# Side-chain swaps in a nanobody designed against antitoxin HicB

The target is antitoxin HicB from the Terrabacteria group.

Target sequence: MNRSLTVTATRWSGGWELELDDDHHTQVTHLDRARQQVVDYLDTVDETTDHSSWEIDIVPEVDSLAQVRAAKETAARAKALQEEAATAWREAALALRAEGLSVSDTAAIMGISRGRVSQLTATG

Starting nanobody, numbered sequentially rather than by an antibody scheme: QLQLVESGGGLVQAGGSLRLSCTASGSYVLMGWFRQGPGKEREFVAVIYWKDGYTYYVDSVKGRFTISRDNAKNTLYLQMNSLKSEDTAVYYCAARVGRRNGEEYWGKGTRVTVSS

Predicted structure:
Amino acid sequence: MNRSLTVTATRWSGGWELELDDDHHTQVTHLDRARQQVVDYLDTVDETTDHSSWEIDIVPEVDSLAQVRAAKETAARAKALQEEAATAWREAALALRAEGLSVSDTAAIMGISRGRVSQLTATG
Amino acid sequence: QLQLVESGGGLVQAGGSLRLSCTASGSYVLMGWFRQGPGKEREFVAVIYWKDGYTYYVDSVKGRFTISRDNAKNTLYLQMNSLKSEDTAVYYCAARVGRRNGEEYWGKGTRVTVSS
């Protein structure tokens, strides 16, 4: 059914060697074709299974892979913090309005525009 | 040290055929053909995995070129059919000895010229 497979991609002058295991390898010129090439290869080797839905993880062996992964993790944390801050701003605006403060006073306390307070506290 | 010697290049008319050979010393995981046309970057043509004979080609030569091997002679071949002027290039034989991070070895090349 749905299966996952990790495929190692090793760079050489002809592009990328894609290793599925010791006995199964294929090749691509560019990595963006790697997943489809693995699916096509598997379909040739095992015609009884449709491999198009398999989760195929292409892992390039490059010196900077750890640095790339670290950058992606940092970007993901930054996005999560931005979302958290947006929620915190909305909750703060709602709390000040619930105390009975005007939109103008709420904006002054929060250091944002009155229009921004209205956006944060809008309800249907 | 792996040594690669290409042969079989020459002048051929468009639509014609030519077979390149590459003799090798030693053991390798895969061997392949590359080419470099006038004023162009070197490009991949075809590769064959030595153990199982799996082949892979760049799209522009599929159906026209066939890569093959003779294990007894330790020889790689490229059969080039339906040749076009854009196939004019120096053709290089290449080999990888090890799987991951294996050394790559290259021949000196053999010139193929396709005339109209």
């Amino acid at each position: 059914m749905n299966r996952s497979l990790t495929v190692t991609a090793t760079r050489w002058s002809g592009g990328w060697e894609l290793e599925l295991d010791d006995d199964h390898h294929t090749q691509v010129t560019h990595l963006d074709r790697a997943r489809q090439q693995v699916v096509d290869y598997l379909d040739t080797v095992d015609e009884t299974t449709d491999h198009s839905s398999w989760e195929i993880d292409i892992v390039p062996e490059v010196d900077s892979l750890a640095q790339v992964r670290a950058a992606k993790e940092t970007a993901a944390r930054a996005k999560a913090l931005q979302e958290e801050a947006a929620t915190a701003w909305r909750e703060a605006a709602l709390a000040l309005r619930a105390e009975g403060l005007s939109v103008s006073d709420t904006a002054a306390i929060m250091g944002i525009s009155r229009g921004r307070v209205s956006q944060l506290t809008a309800t249907g | 040290q792996l040594q690669l010697v290409e042969s079989g290049g020459g002048l051929v008319q468009a639509g014609g055929s030519l077979r390149l050979s590459c003799t090798a010393s030693g053991s390798y995981v895969l061997m392949g053909w590359f080419r470099q046309g006038p004023g162009k970057e070197r490009e991949f043509v075809a590769v064959i995995y030595w153990k199982d004979g799996y082949t892979y080609y760049v799209d522009s030569v599929k159906g026209r070129f066939t890569i093959s091997r003779d294990n007894a002679k330790n020889t790689l071949y490229l059969q080039m059919n339906s040749l076009k002027s854009e196939d004019t290039a120096v053709y290089y034989c290449a080999a990888r000895v090890g799987r991951r991070n294996g050394e790559e070895y290259w021949g000196k090349g053999t010139r193929v010229t396709v005339s109209s």

Every structure and effect described here is a computed prediction, not a measurement.

## The binder's CDR loops and their flanks

The first mutant swaps V to H at binder position 47 and Y to T at position 54, and is predicted to be harmful. Neither it nor its parent, the starting design, can be placed reliably on the target, so contacts offer no explanation.

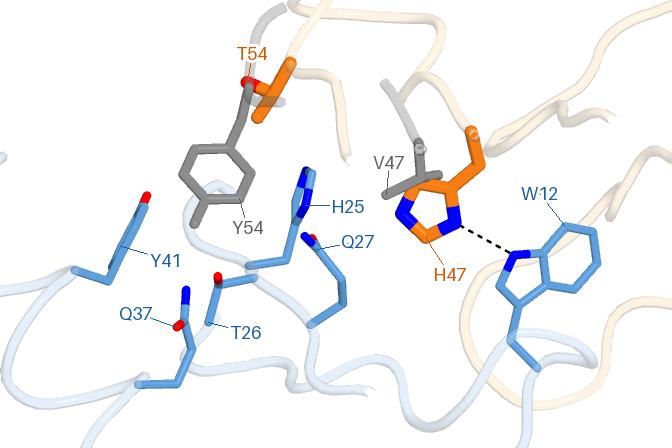
V to H at position 47 and Y to T at position 54, with old side chains gray, new ones orange, and target residues including W12, T26 and Y41 blue. Throughout, dashed lines are the polar contacts of just the one model drawn; the discussion ignores those that don't recur across predictions.

Swapping Y to E at position 54 and R to K at position 100 is also predicted to be harmful. The binder's placement remains uncertain, and the parent is kept.

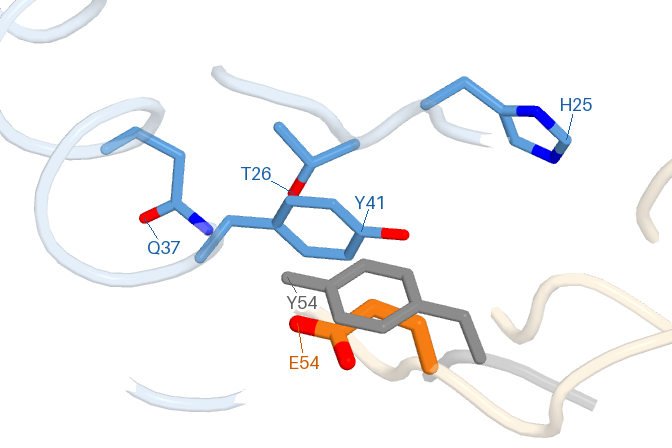
Y to E at position 54, with target H25, T26, Q37 and Y41.

Pairing V to T at position 47 with R to K at position 100 is predicted to be harmless. The first swap preserves shape and the second charge, but no clear binding mode emerges and neither is adopted.

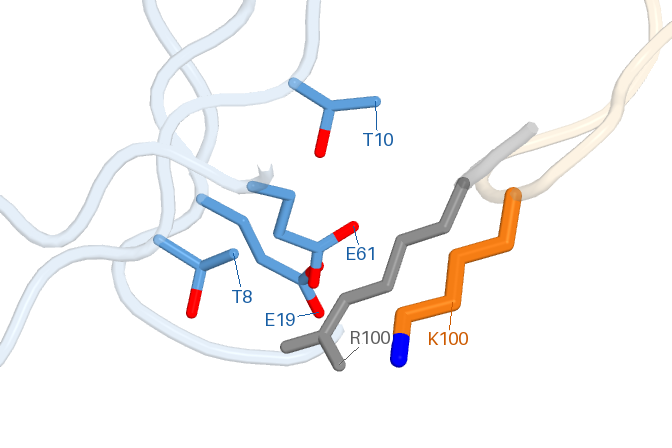
R to K at position 100, with target T8, T10, E19 and E61.

The next mutant carries V to H at position 29, R to H at positions 99 and 100, and E to H at position 104. It is predicted to be harmful, again with no dependable contacts to interpret.

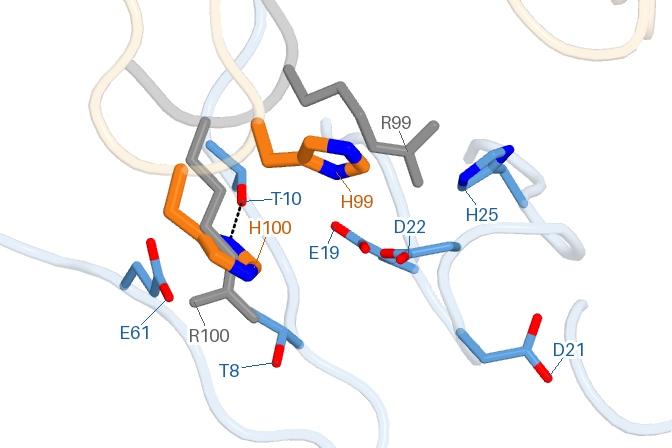
R to H at positions 99 and 100, with target residues including E19, D22 and E61.

Together, V to H at position 29, Y to W at position 49 and R to M at position 99 are predicted to be strongly helpful. A defined interface now appears. Binder H29 and W49 both hydrogen-bond to target E17 and rest against target E17 and H25, with the broad W49 ring also covering target T26 and Q27. Binder M99 lies along target T10, E17 and E19. Ring NH groups plausibly suit this acidic site, although no swap can be credited alone. This mutant becomes the parent.

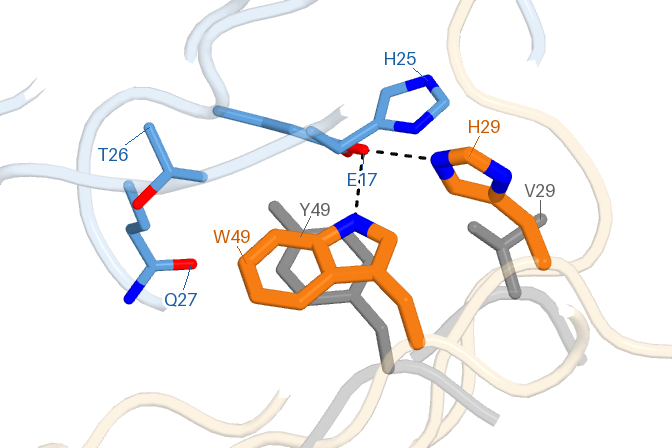
Y to W at position 49 and V to H at position 29, with target E17, H25, T26 and Q27.

## The surface around target W12 and E17

A mutant with W to F at position 49, R to K at position 96 and M to R at position 99 is predicted to be harmless. Binder F49 keeps the ring contacts but cannot hydrogen-bond to target E17. Binder K96, like R96, touches target W12 and forms a salt bridge with target E17. Binder R99 trades packing for salt bridges to target E19 and D22, and new contacts form along target Q27 to T29. Gains seem to offset losses, and the parent stays.

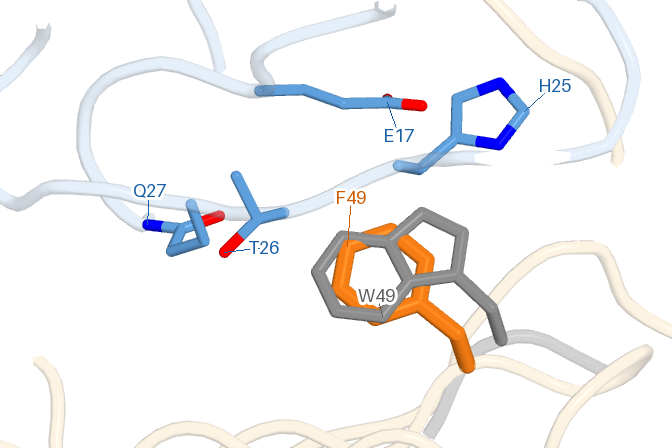
W to F at position 49, with target E17, H25, T26 and Q27.

Swapping W to K at position 49, Y to S at position 54 and R to Y at position 96 is predicted to be very harmful. The binder no longer docks convincingly. Possible causes include losing the W49 ring, the salt bridge to target E17, and binder Y54's contacts with target T26 and Y41.

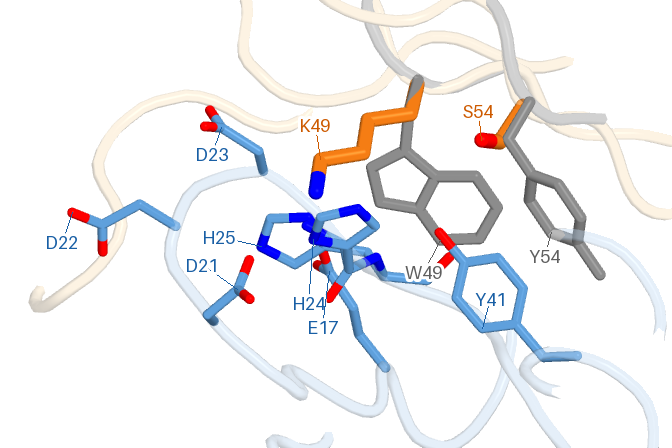
W to K at position 49 and Y to S at position 54, overlaid on the parent's pose, with target residues including E17, H25 and Y41.

R to K at position 96, M to R at position 99 and R to T at position 100 are jointly predicted to be harmless. Binder K96 again preserves the old contacts, and R99 again pairs with target E19 and D22. Binder T100 gives up a salt bridge to target E61 and only grazes target T10, while binder K51 loses its bridge to target D23. The exchange appears even and is not carried forward.

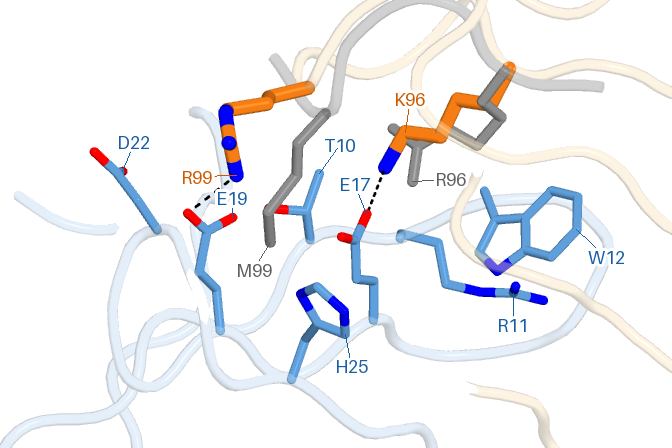
M to R at position 99 and R to K at position 96, with target residues including W12, E17, E19 and D22.

The combination of H to Q at position 29, V to H at position 47 and Y to S at position 56 is predicted to be severely harmful. In the parent, these positions hydrogen-bond to target E17, touch target W12 and hydrogen-bond to the backbone of target Q27, respectively. With all three altered, no credible complex remains.

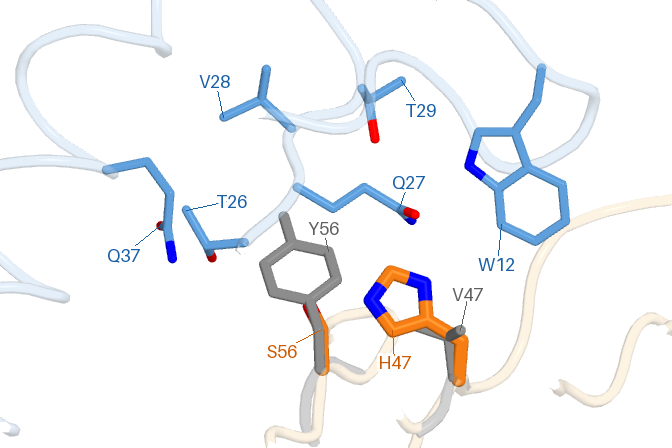
Y to S at position 56 and V to H at position 47, overlaid on the parent's pose, with target residues including W12 and Q27.

Another mutant swaps H to Y at position 29, L to H at position 30 and M to Y at position 99, and is predicted to be very harmful. Its placement is unresolved. Bulkier rings may crowd target E17, and a polar H may be a poor substitute for binder L30 against target W12.

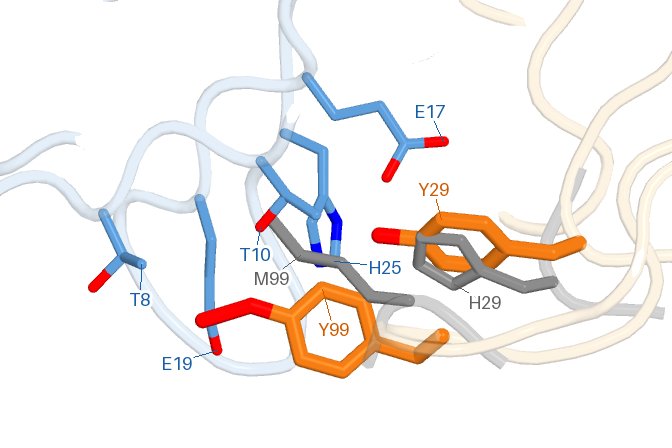
M to Y at position 99 and H to Y at position 29, with target residues including T10, E17, E19 and H25.

## Target H25 to Q27 and nearby Y41

The swaps V to I at position 47, W to F at position 49, Y to K at position 54 and Y to N at position 56 are predicted to be harmful. Binder residue 47 shifts from target W12 to Q27, and hydrogen bonds to target E17 and T26 disappear. Binder N56 still bonds to the backbone of target Q27 but no longer packs against that residue. Contacts with target S13 and G14 also thin out, suggesting a looser fit.

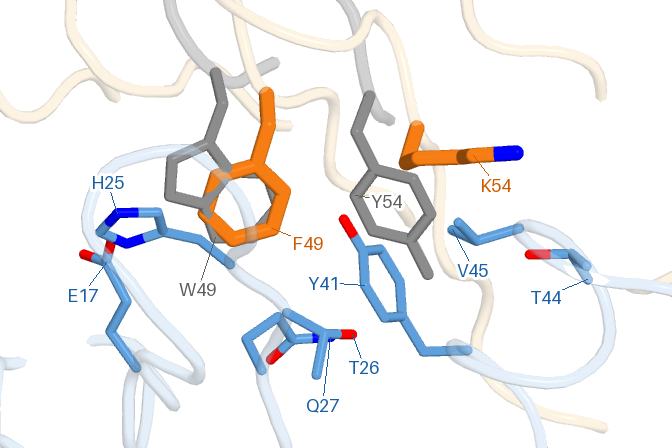
W to F at position 49 and Y to K at position 54, with target residues including E17, T26 and Y41.

Next come Y to F at position 28, Y to N at position 54, R to K at position 96 and G to S at position 98, a set predicted to be helpful. Binder N54 hydrogen-bonds to the backbone of target H25, replacing the bond to target T26, and still touches target Y41. Binder D52 gains contact with target D23, K96 keeps the old partners, and F28 and S98 make no lasting contact. A short amide may fit this strand better, but its effect is not isolated. All four swaps enter the new parent.

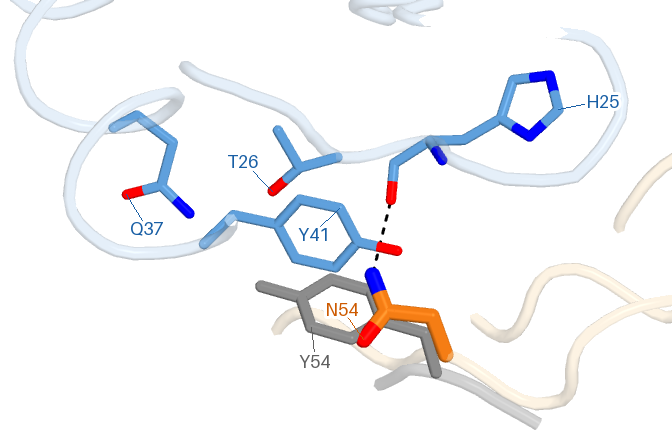
Y to N at position 54, with target H25, T26, Q37 and Y41.

Swapping V to T at position 47, N to F at position 54, Y to R at position 56 and M to V at position 99 is predicted to be strongly harmful. The binding mode becomes uncertain. Binder F54 has no side-chain group to bond with the target H25 backbone, and V99 may be too short to span target T10, E17 and E19.

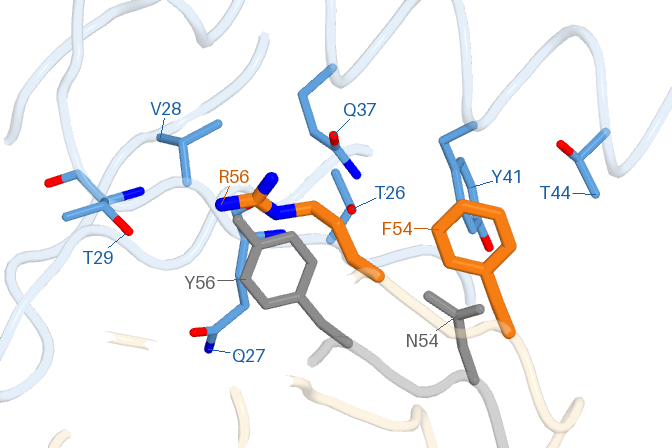
Y to R at position 56 and N to F at position 54, with target residues including T26, Q27 and Y41.

A mutant bearing W to M at position 49, D to E at position 52, M to L at position 99 and E to D at position 104 is predicted to be very harmful. It has no reliable placement. Three swaps are chemically mild, yet all four alter contact residues, including binder W49 at target E17 and binder E104 at target S13.

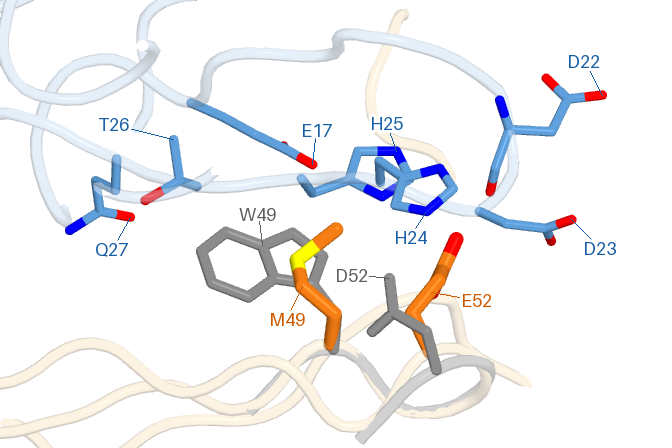
W to M at position 49 and D to E at position 52, overlaid on the parent's pose, with target E17 and D22 to Q27.

## Binder residues in and around the contact loops

M to A at position 31 with W to D at position 50 is predicted to be helpful. Neither position steadily touches the target, before or after. Elsewhere, binder D52 gains a hydrogen bond to the backbone of target H25, and binder L30 and E104 gain packing against target E17 and S13, respectively. Removing bulk may let neighboring residues settle closer. This mutant becomes the parent.

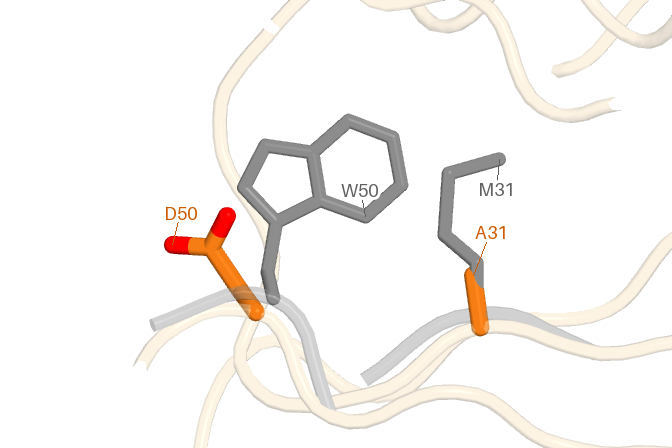
M to A at position 31 and W to D at position 50, with no target residue near enough to draw.

Swapping N to G at position 54 and E to D at position 104 is predicted to be severely harmful. Binder D104 retains the contacts with target W12 and S13, whereas G54 loses those with target H25 and Y41. The salt bridge to target D23 and some packing at target G14 and Q27 also go. A more flexible loop could be responsible, though the shorter acid may contribute.

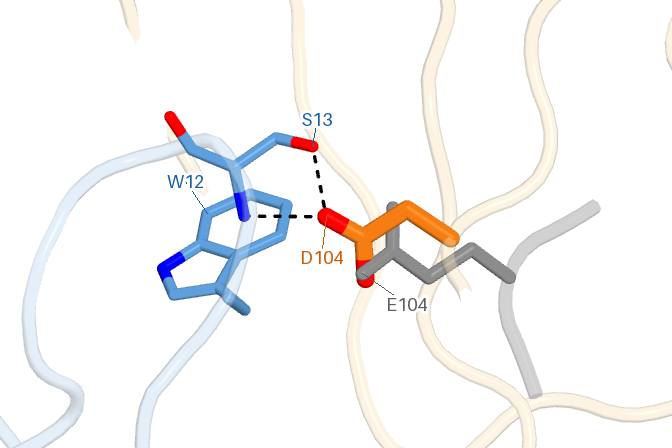
E to D at position 104, with target W12 and S13.

The reversions N to Y at position 54 and K to R at position 96 are predicted to be very harmful. Binder R96 keeps the same partners, and Y54 hydrogen-bonds to target T26 and Q37 instead of H25. Binder D52, however, loses its contact with target D23 and its bonds to the backbone of target H24 and H25. The larger ring may hold the loop off that strand, although neither swap is tested alone.

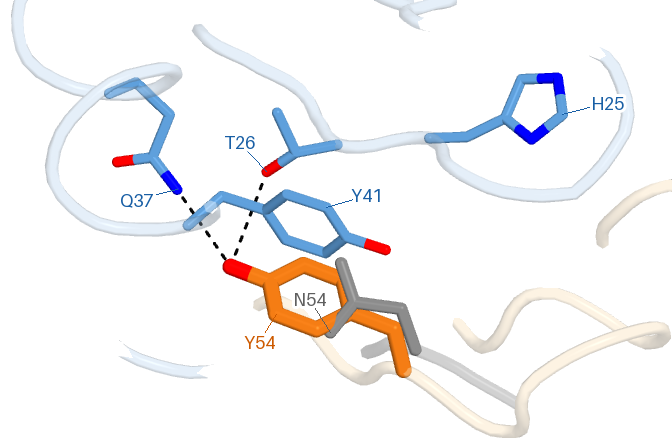
N to Y at position 54, with target H25, T26, Q37 and Y41.

Combining N to V at position 54 with K to H at position 96 is predicted to be strongly harmful. No trustworthy complex results. The V side chain cannot hydrogen-bond, and a mostly neutral H is probably a poor replacement for the positive charge beside target E17.

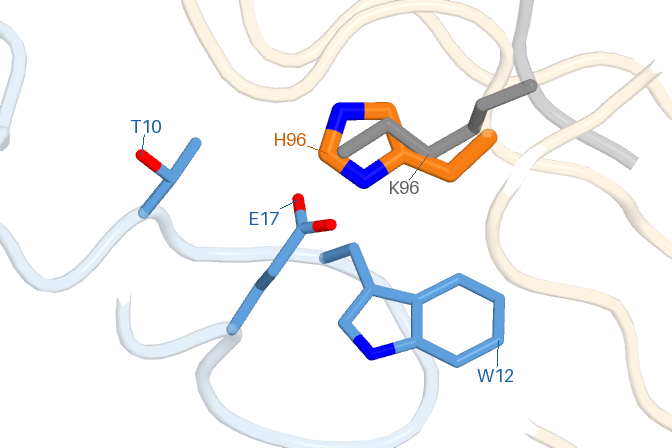
K to H at position 96, with target T10, W12 and E17.

## The whole interface

The best design is the parent that acquires A31 and D50, and it also carries F28, H29, W49, N54, K96, S98 and M99. It is predicted to be far better than the start, with moderate confidence in its interface.

Final sequence: QLQLVESGGGLVQAGGSLRLSCTASGSFHLAGWFRQGPGKEREFVAVIWDKDGNTYYVDSVKGRFTISRDNAKNTLYLQMNSLKSEDTAVYYCAAKVSMRNGEEYWGKGTRVTVSS

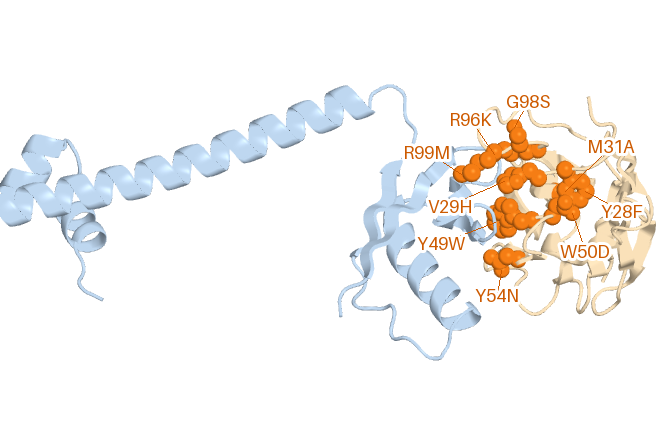
The final complex, with the target pale blue, the binder pale orange, and side chains that differ from the start as orange spheres.

The predictions favor a binder that surrounds target E17 with hydrogen-bonding rings, H29 and W49, and a positive K or R at position 96. Binder M99 packs alongside them, and R is tolerated there in combination with other swaps. Nonpolar binder L30, F34 and V47 meet target W12, while acidic binder E104 hydrogen-bonds to target S13.

Along target D23 to Q27, the predictions favor binder K51 for a salt bridge, short polar D52 and N54 for bonds to the target backbone, and aromatic Y56 for packing. Smaller residues at binder positions 31 and 50 are favored as a pair. Because every mutant combines swaps, the cautions are inferences: avoid removing the ring at binder position 49 or 56, losing the charge at position 96, or replacing H29 or N54.